Target, a DUF4352 domain-containing protein from Corynebacterium: MKKLLPILAIPLALTACSNDAEPDNTPSTEAKASETTSAAPTESAEEEREIGEELQLGSNASDDVTFKVTDITLGEECKYGTHNYADQPYDLEGAQYLQITAEVDAKKVASDGGKDSVQLEDPEFSDEDGYTQPALPAVDCRDADDGHETWTTTINNGEKKRIYGAYEVPQGLKQITIDRYTFNLEGK

Starting binder, a nanobody (VHH): QGQLVESGGGLVQPGGSLRLSCADAGDDFSSYSLAWYRQAPGKERELVARINKKGSTAYADFVKGRFTISRDNAKSTLYLQMNSLKPEDTAMYYCARIRIQGSLSIDVYWGQGTRVTVSA

The two are predicted to dock like this:
């Protein structure tokens, strides 16, 4: 069983290049350990993207597949209401809903891996120790009724879709990763 | 951190019922939210139902009132009563225990799964 899907963003951590160590082109000298490190906590944060920005979906440069996040909200109310299958609304126990809308335009899904379609994965975030955590689907939130499809819907070659996802996330979360791109949540 | 063991899967006819169980051998079962997920062949794993520490529940829309999640903290066991089963419910069913903490951490521990097959 082979995992053919594009690599989910394992963001960050690799660009020690802010101006750093080695943008130098030629050391004509010994290979001594460079100690040029940014003392600033900016090493990962400089990759934040903006709502409305058109971004490549996935890492295959032969694809012409883009997405654009159109809204991000945090709060305790589901945008399209909640299911009424349980006796009472789900108690978040101090967590909150992260709700995202986006547009995906799959103008061309390259044929070089047997793949005819793309999909977004659920968002992720880093915990306080730097480990990646998944955002959990907020199933108590109803599906959209305005033409947005489910966040992880399959998008075939040549299709363009609007999508909505709702997720349960902790309070105090400052960033979220969608695909491989990080978005700021402050003020949302 | 205990081991989660699912049971109760099997083959049933459409319209039938099954009760899934998930036993947790760990010491702190009551401190977790619990969930059932399912995964049909060729599909992504999807959330079926959640129950938090206080017994609050949420269900995926496809459940449509047919399933009931419950927990027994004294027995450290999670249940899923599945009624009115349809062929579309055929999947591996996994239990999970989940904790969302103020350290922005989500601890998820999975069971090995139990198979449910609904066929005419």
């Amino acid at each position: 069983m082979k995992k053919l899907l594009p690599i989910l963003a394992i963001p960050l951590a690799l660009t020690a290049c802010s101006n750093d160590a080695e943008p130098d082109n030629t050391p004509s000298t010994e290979a001594k350990a460079s100690e040029t490190t940014s003392a600033a906590p900016t090493e990962s944060a400089e990759e934040e993207r903006e709502i409305g920005e058109e971004l490549q979906l996935g890492s295959n440069a032969s694809d012409d597949v883009t997405f654009k996040v159109t809204d991000i909200t945090l709060g305790e109310e589901c945008k399209y209401g909640t299911h009424n299958y349980a006796d009472q609304p789900y108690d978040l126990e101090g967590a909150q809903y992260l709700q995202i809308t986006a547009e995906v335009d799959a103008k061309k899904v390259a044929s070089d891996g047997g793949k005819d379609s793309v999909q977004l994965e659920d968002p992720e975030f880093s915990d306080e120790d730097g480990y990646t955590q998944p955002a959990l689907p907020a199933v108590d939130c109803r599906d959209a009724d305005d033409g947005h499809e489910t966040w992880t819907t399959t998008i075939n070659n040549g299709e363009k879709k609007r999508i909505y996802g709702a997720y349960e996330v902790p309070q105090g979360l400052k960033q979220i990763t969608i695909d491989r791109y990080t978005f700021n949540l402050e003020g949302k | 951190q205990g081991q989660l063991v699912e049971s109760g899967g099997g083959l049933v006819q459409p319209g039938g019922s099954l009760r899934l169980s998930c036993a947790d051998a760990g010491d702190d079962f009551s401190s977790y939210s619990l969930a059932w997920y399912r995964q049909a062949p060729g599909k992504e794993r999807e959330l079926v139902a959640r129950i938090n520490k206080k017994g609050s529940t949420a269900y995926a829309d496809f459940v449509k009132g047919r399933f009931t999640i419950s927990r027994d903290n004294a027995k450290s066991t999670l249940y899923l009563q599945m009624n009115s089963l349809k062929p579309e419910d055929t999947a591996m069913y996994y239990c999970a225990r989940i904790r969302i903490q103020g350290s922005l951490s989500i601890d998820v521990y999975w069971g090995q799964g139990t198979r449910v097959t609904v066929s005419a």

The site combines acidic loops with a hydrophobic patch. At the start, the binder's CDR2 lies against target Y90, D91 and E93, and its R50 forms a salt bridge with target E168. CDR3 covers target F125, L136 and P170 and makes backbone hydrogen bonds to target E128 and Q133.

Numbering is sequential along each chain and follows no antibody scheme. Every structure and effect described here is computed, not measured. Each variant is built on the incumbent, the best design so far, and compared with it.

Introducing N52S into CDR2 greatly increases predicted affinity. Asparagine hydrogen-bonds to the backbone of target D91, whereas serine bonds to target E93 while still resting against it and Y90. The shorter side chain may place its hydrogen-bond donor better against this acidic loop. The variant becomes the incumbent.

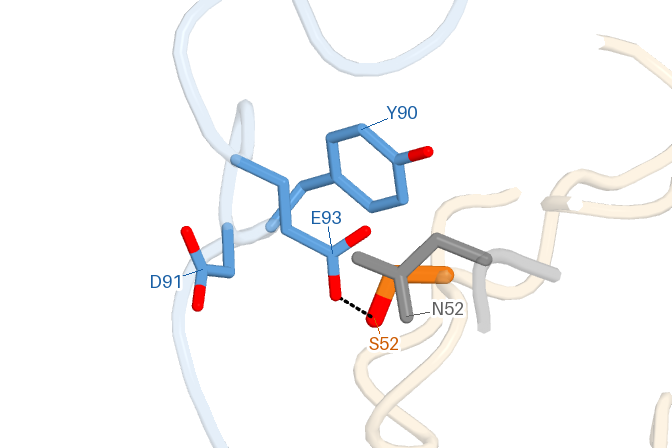
N52S beside target Y90, D91 and E93, with the old side chain gray, the new one orange and target residues blue. In every panel, a dashed line is a polar contact in that particular model; the discussion ignores those that don't recur across predictions.

The CDR2 pair R50H and T57V is predicted to be strongly affinity-reducing. Binder R50 hydrogen-bonds to target Y90 and pairs with target E168, while T57 only grazes the surface. The variant cannot be placed reliably on the target. Histidine, short and mostly neutral, is unlikely to keep the salt bridge, although its effect is not isolated.

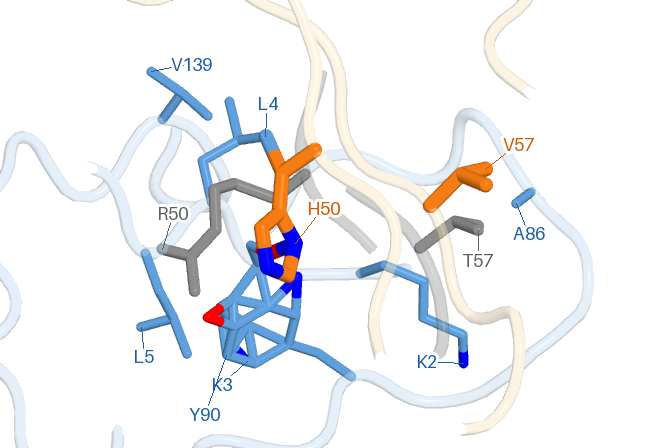
R50H and T57V, with target residues including A86, Y90 and V139.

Per the model, S56K in CDR2 severely impairs recognition of the target. Serine sits against target Y90 and D91 and hydrogen-bonds to the backbone of target P89 and D91. With lysine, no dependable binding geometry emerges. A positive charge might seem to suit an acidic loop, but the close fit of a small hydroxyl appears to matter more.

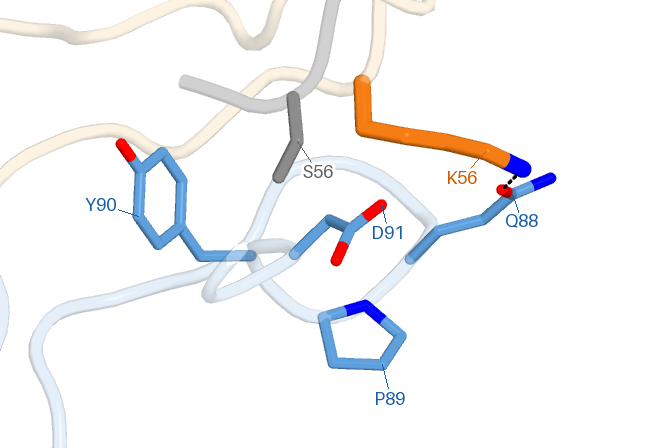
S56K beside target Q88, P89, Y90 and D91.

Introducing R50Q and S56T sharply decreases predicted affinity. Glutamine lacks the charge that binder R50 offers target E168. Threonine keeps a hydroxyl at position 56 but adds a methyl group that could crowd target Y90 and D91. The modelled complex is too uncertain to tell these explanations apart.

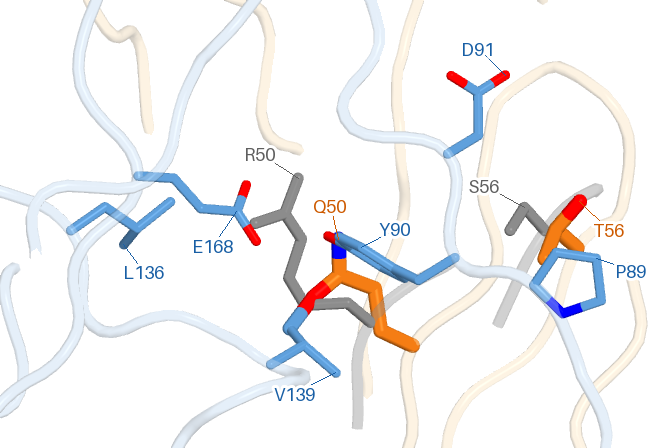
R50Q and S56T, with target Y90, D91, V139 and E168.

Together, K54H and Y59Q in CDR2 and Q101F and I106W in CDR3 are computed to be strongly affinity-reducing. Tryptophan reaches beyond isoleucine's partners to target L136, E168, V169 and P170. However, binder I100 leaves target P170, S103 loses its backbone bond to target E128, and position 54 loses its backbone bond to target E93. The large ring may gain its contacts by displacing the rest of CDR3, though four replacements leave the cause open.

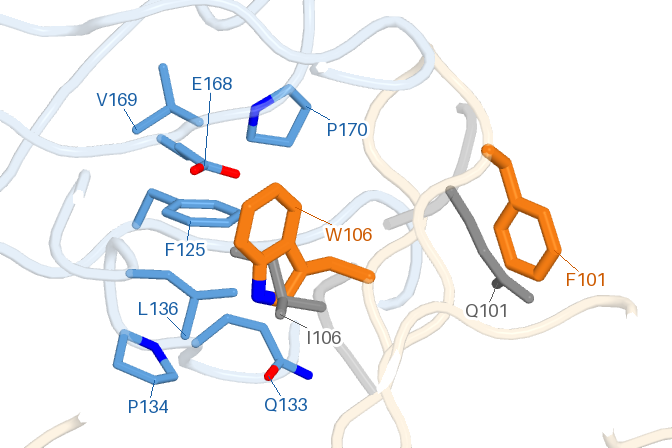
I106W and Q101F, with target F125, Q133, L136 and P170.

In the model, K53Y with T57F badly impairs recognition. Binder K53 lies against target E93 and bonds to it through the backbone, while T57 is peripheral. The variant has no trustworthy placement. Losing a positive charge beside the acidic loop, or fitting two aromatic rings into CDR2, could be responsible.

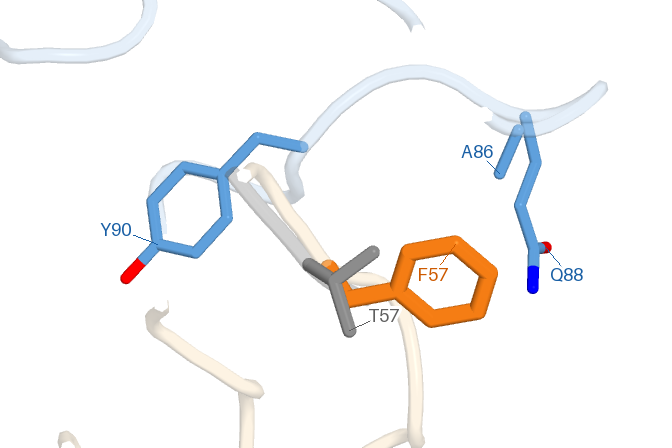
T57F beside target A86, Q88 and Y90.

Introducing L104D and V108T into CDR3 greatly decreases expected affinity. Binder L104 nestles among target F125, D127, E128, P170 and L173, whereas V108 has no lasting contact. The new contacts cannot be determined, but aspartate would remove hydrophobic packing and bring a negative charge near two target acids, making it the likelier cause.

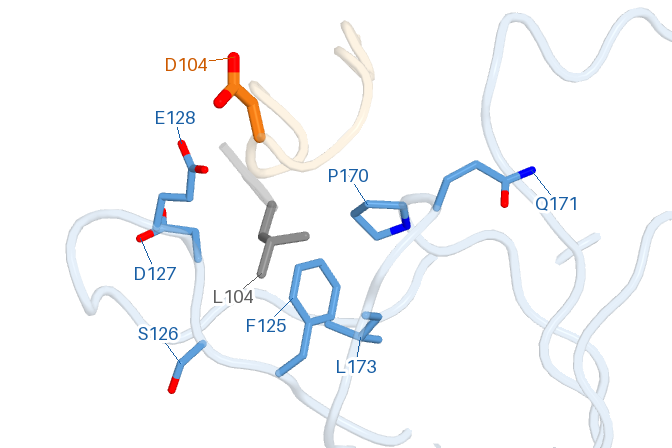
L104D, with target F125, D127, E128, P170 and L173.

R50K in CDR2 with I100V in CDR3 is predicted to be strongly affinity-reducing. Lysine keeps the salt bridge to target E168 and adds one to D140, but lacks arginine's hydrogen bond to target Y90. Valine gives up isoleucine's packing against target A95 and P170, and binder S103 and L104 lose contacts with target E128. Preserving charge and hydrophobicity seems insufficient when reach and shape change.

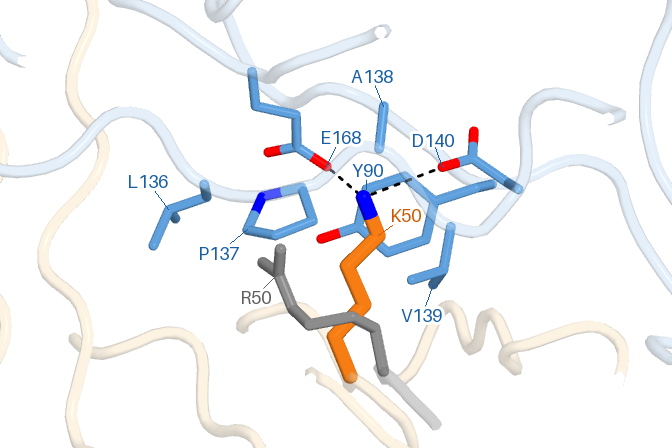
R50K among target Y90, V139, D140 and E168.

Per the model, I100M and Y109F in CDR3 severely impair recognition. Methionine keeps the contacts with target A95 and P170 and adds E168 and V169, while position 109 has no steady partner either way. Binder S103 again loses its backbone bond to target E128, suggesting that the extra packing comes at the expense of the loop's alignment.

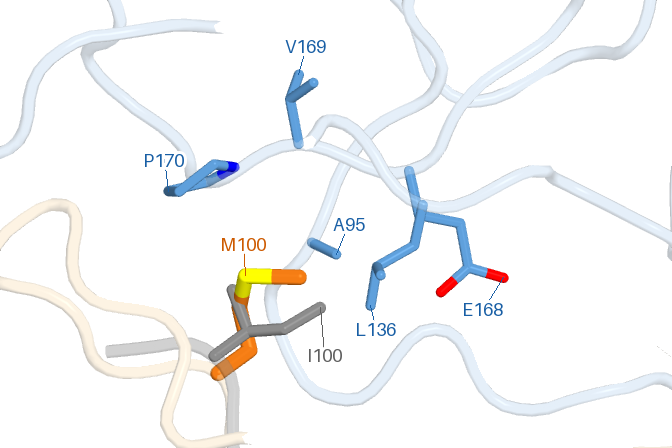
I100M, with target A95, E168, V169 and P170.

Introducing Y59Q into CDR2 and G102P into CDR3 increases predicted affinity. Local contacts explain little: glutamine rests on target Y85 as tyrosine does, and proline, like glycine, only brushes target E128. Elsewhere, binder A60, S105 and I106 gain packing on target V139, D127 and L136, respectively, while contacts with target A95 and L173 lapse. Proline may stiffen CDR3 in a useful shape, but neither replacement is tested alone. Both enter the incumbent.

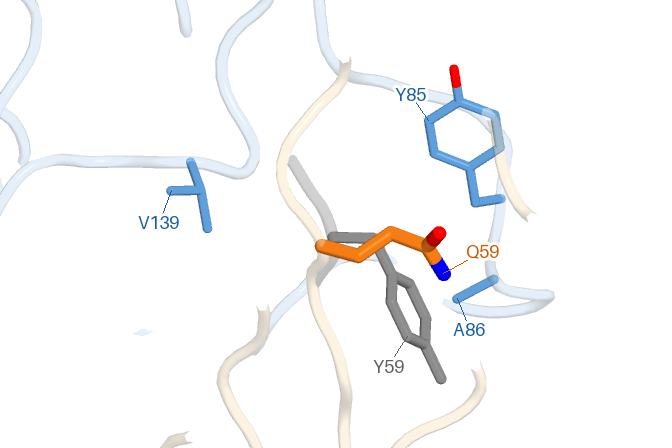
Y59Q beside target Y85, A86 and V139.

The set I51L, S56R, A58L and L104F is computed to be strongly affinity-reducing. Position 51 stays marginal, leucine 58 reaches further to target T82, H83 and N84, and phenylalanine 104 trades target E128 for F125 and L173. Arginine 56 loses serine's packing on target Y90 and its bond to the backbone of target D91. That echoes S56K, although the other replacements may contribute.

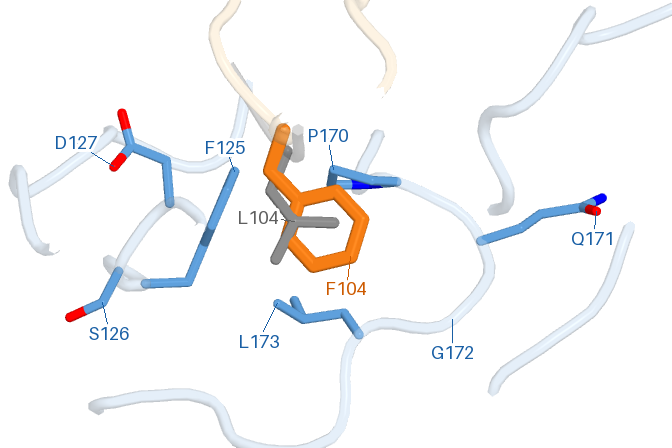
L104F, with target F125, D127, P170 and L173.

According to the model, combining K54Y, P102Y, S103D and Y109V greatly impairs recognition. In the incumbent, the backbones of K54 and S103 bond to target E93 and E128, respectively. The variant yields no reliable complex. One plausible reason is electrostatic, since it removes a positive charge and adds a negative one next to acidic target loops.

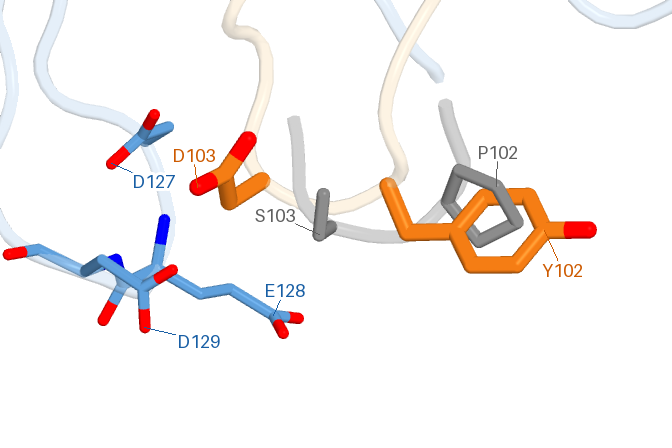
P102Y and S103D laid onto the earlier design's pose, beside target D127, E128 and D129.

Introducing K53R, I98E, S105T and I106V increases predicted affinity. In CDR2, arginine forms a salt bridge with target E93 in place of lysine's packing and backbone bond. In CDR3, glutamate 98 settles against target L136, and threonine 105 hydrogen-bonds to target D127 and touches Q133. Valine 106 keeps isoleucine's contacts and adds target P134. Binder R50 also exchanges its hydrogen bond to target Y90 for one to the backbone of target P137. The new polar contacts with target acids may explain the gain, but the credit cannot be divided. All four replacements enter the incumbent.

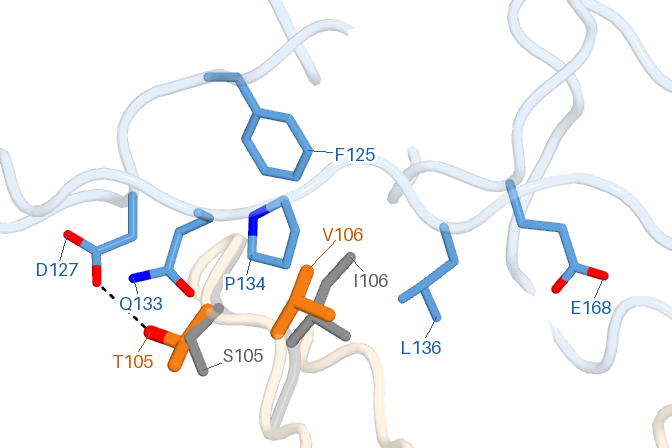
I106V and S105T, with target F125, D127, Q133, P134 and L136.

The combination of T57F, A58V, Q101I and S103R is predicted to be strongly affinity-reducing. Phenylalanine picks up target A86, and positions 58 and 101 keep their partners. Arginine 103, despite its complementary charge, loses serine's backbone bond to target E128. Hydrogen bonds from binder S52 and K54 to target E93, and from T105 to target D127, also disappear, so both loops seem less well seated.

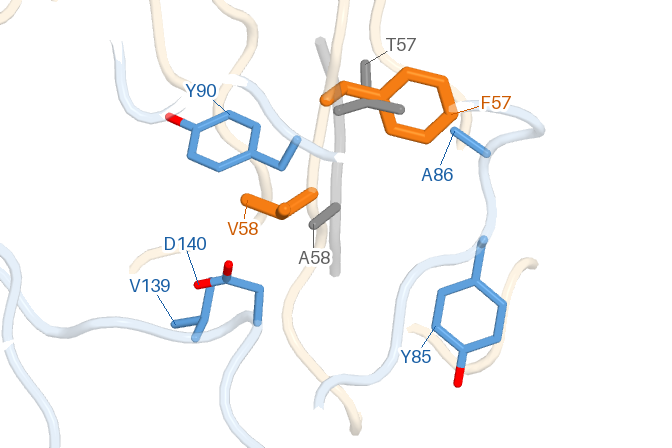
A58V and T57F, with target A86, Y90, V139 and D140.

Per the model, T105Y with V106W in CDR3 impairs recognition. Tyrosine loses threonine's hydrogen bond to target D127, while tryptophan extends to target V169 and P170. The binder shifts, gaining a salt bridge from R99 to target E168 but losing the one from R53 to target E93. As with I106W, bulk here may buy local contacts at a cost elsewhere.

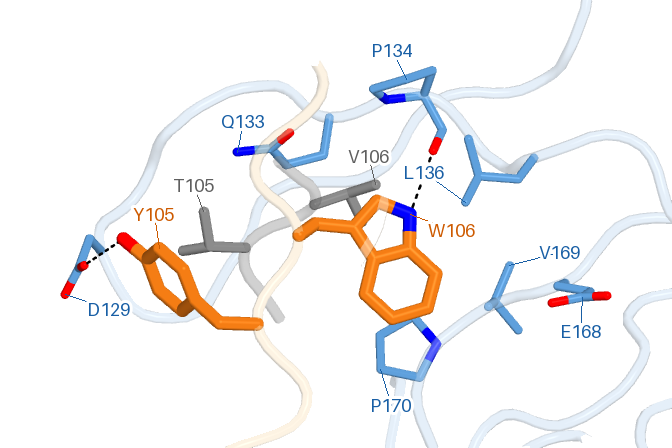
V106W and T105Y, with target Q133, P134, L136, V169 and P170.

Introducing S52P, S56F, I100L and P102A sharply decreases computed affinity. The two serines supply hydrogen bonds to target E93 and the backbone of D91, which neither proline nor phenylalanine side chains can make. The CDR3 replacements reshape the residue facing target L136 and P170 and remove proline's rigidity. With no credible bound arrangement, any of these could matter.

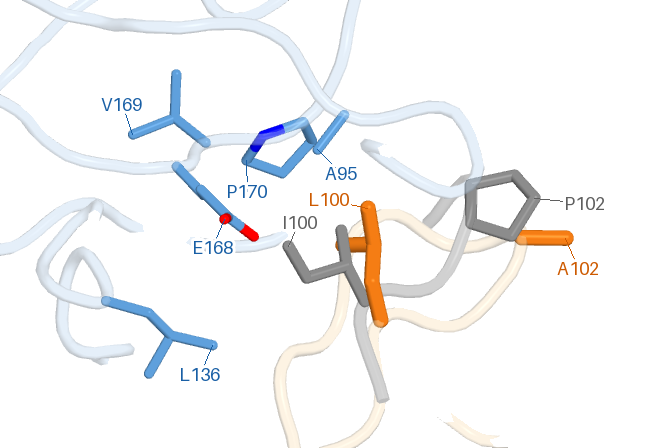
I100L and P102A, with target A95, L136, E168, V169 and P170.

R53H with L104V is modelled as strongly affinity-reducing. Histidine loses the salt bridge to target E93, and valine keeps none of leucine's contacts with target D127, E128 and P170. Neighboring binder S103 and T105 lose their hydrogen bonds too. Both new side chains may simply be too short, and histidine also lacks a dependable charge.

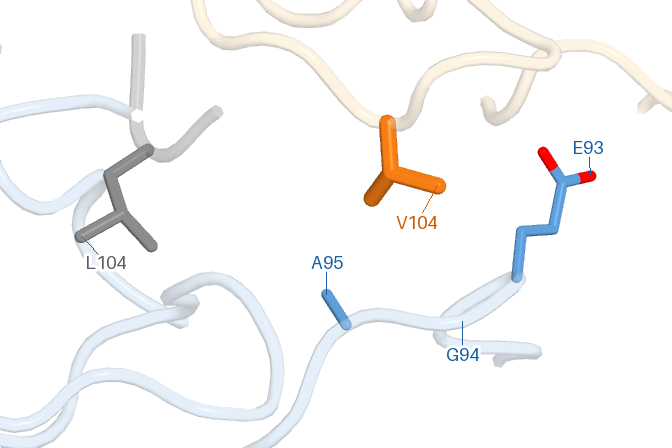
L104V, with the old binder laid onto the new pose, beside target E93, G94 and A95.

In the model, Q59Y, E98I, L104D and T105S together severely impair recognition. Three of these restore starting residues at positions touching target Y85, L136 and D127. The other, L104D, again puts an acid where leucine meets target D127, E128 and P170. Neither variant carrying it can be placed with confidence, which fits charge repulsion without proving it.

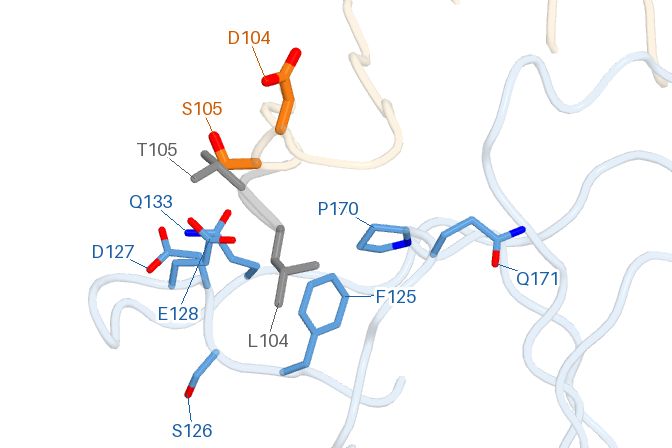
L104D and T105S laid onto the earlier design's pose, with target D127, E128, Q133 and P170.

The best design overall carries N52S, K53R, Y59Q, I98E, G102P, S105T and I106V. Its interface is modelled with confidence, and its predicted binding is far better than that of the starting nanobody.

Final binder: QGQLVESGGGLVQPGGSLRLSCADAGDDFSSYSLAWYRQAPGKERELVARISRKGSTAQADFVKGRFTISRDNAKSTLYLQMNSLKPEDTAMYYCARERIQPSLTVDVYWGQGTRVTVSA

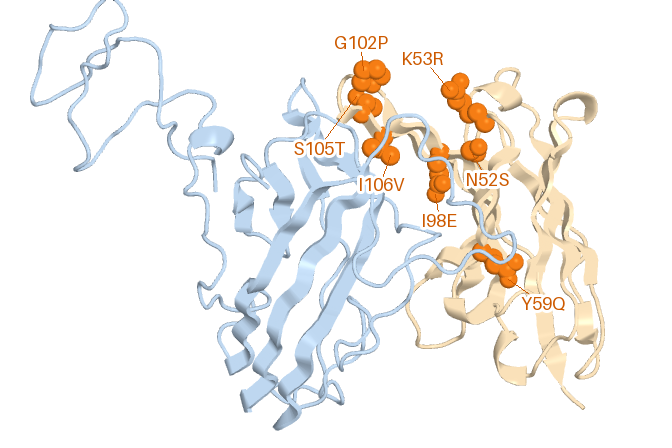
The whole final complex, with the target pale blue, the binder pale orange and side chains that differ from the start as orange spheres.

Against the target loop of Y90, D91 and E93, the predictions favor small hydrogen-bonding side chains in CDR2. Serine at binder positions 52 and 56 has the clearest support, because single replacements test both. The remaining preferences are inferred from combined replacements. Arginine suits position 50, facing target E168, and position 53, facing target E93.

In CDR3, the predictions favor medium-sized aliphatic residues over target F125, L136 and P170: isoleucine at 100, leucine at 104 and valine at 106. They also favor a threonine at 105 that bonds to target D127, and a loop shape, perhaps steadied by P102, that preserves the backbone bond from S103 to target E128.

The predictions disfavor long or bulky side chains at binder position 56, replacement of R50, acids at 103 or 104, and tryptophan at 106. Added bulk tends to fare poorly when its new contacts come with the loss of existing hydrogen bonds in either loop.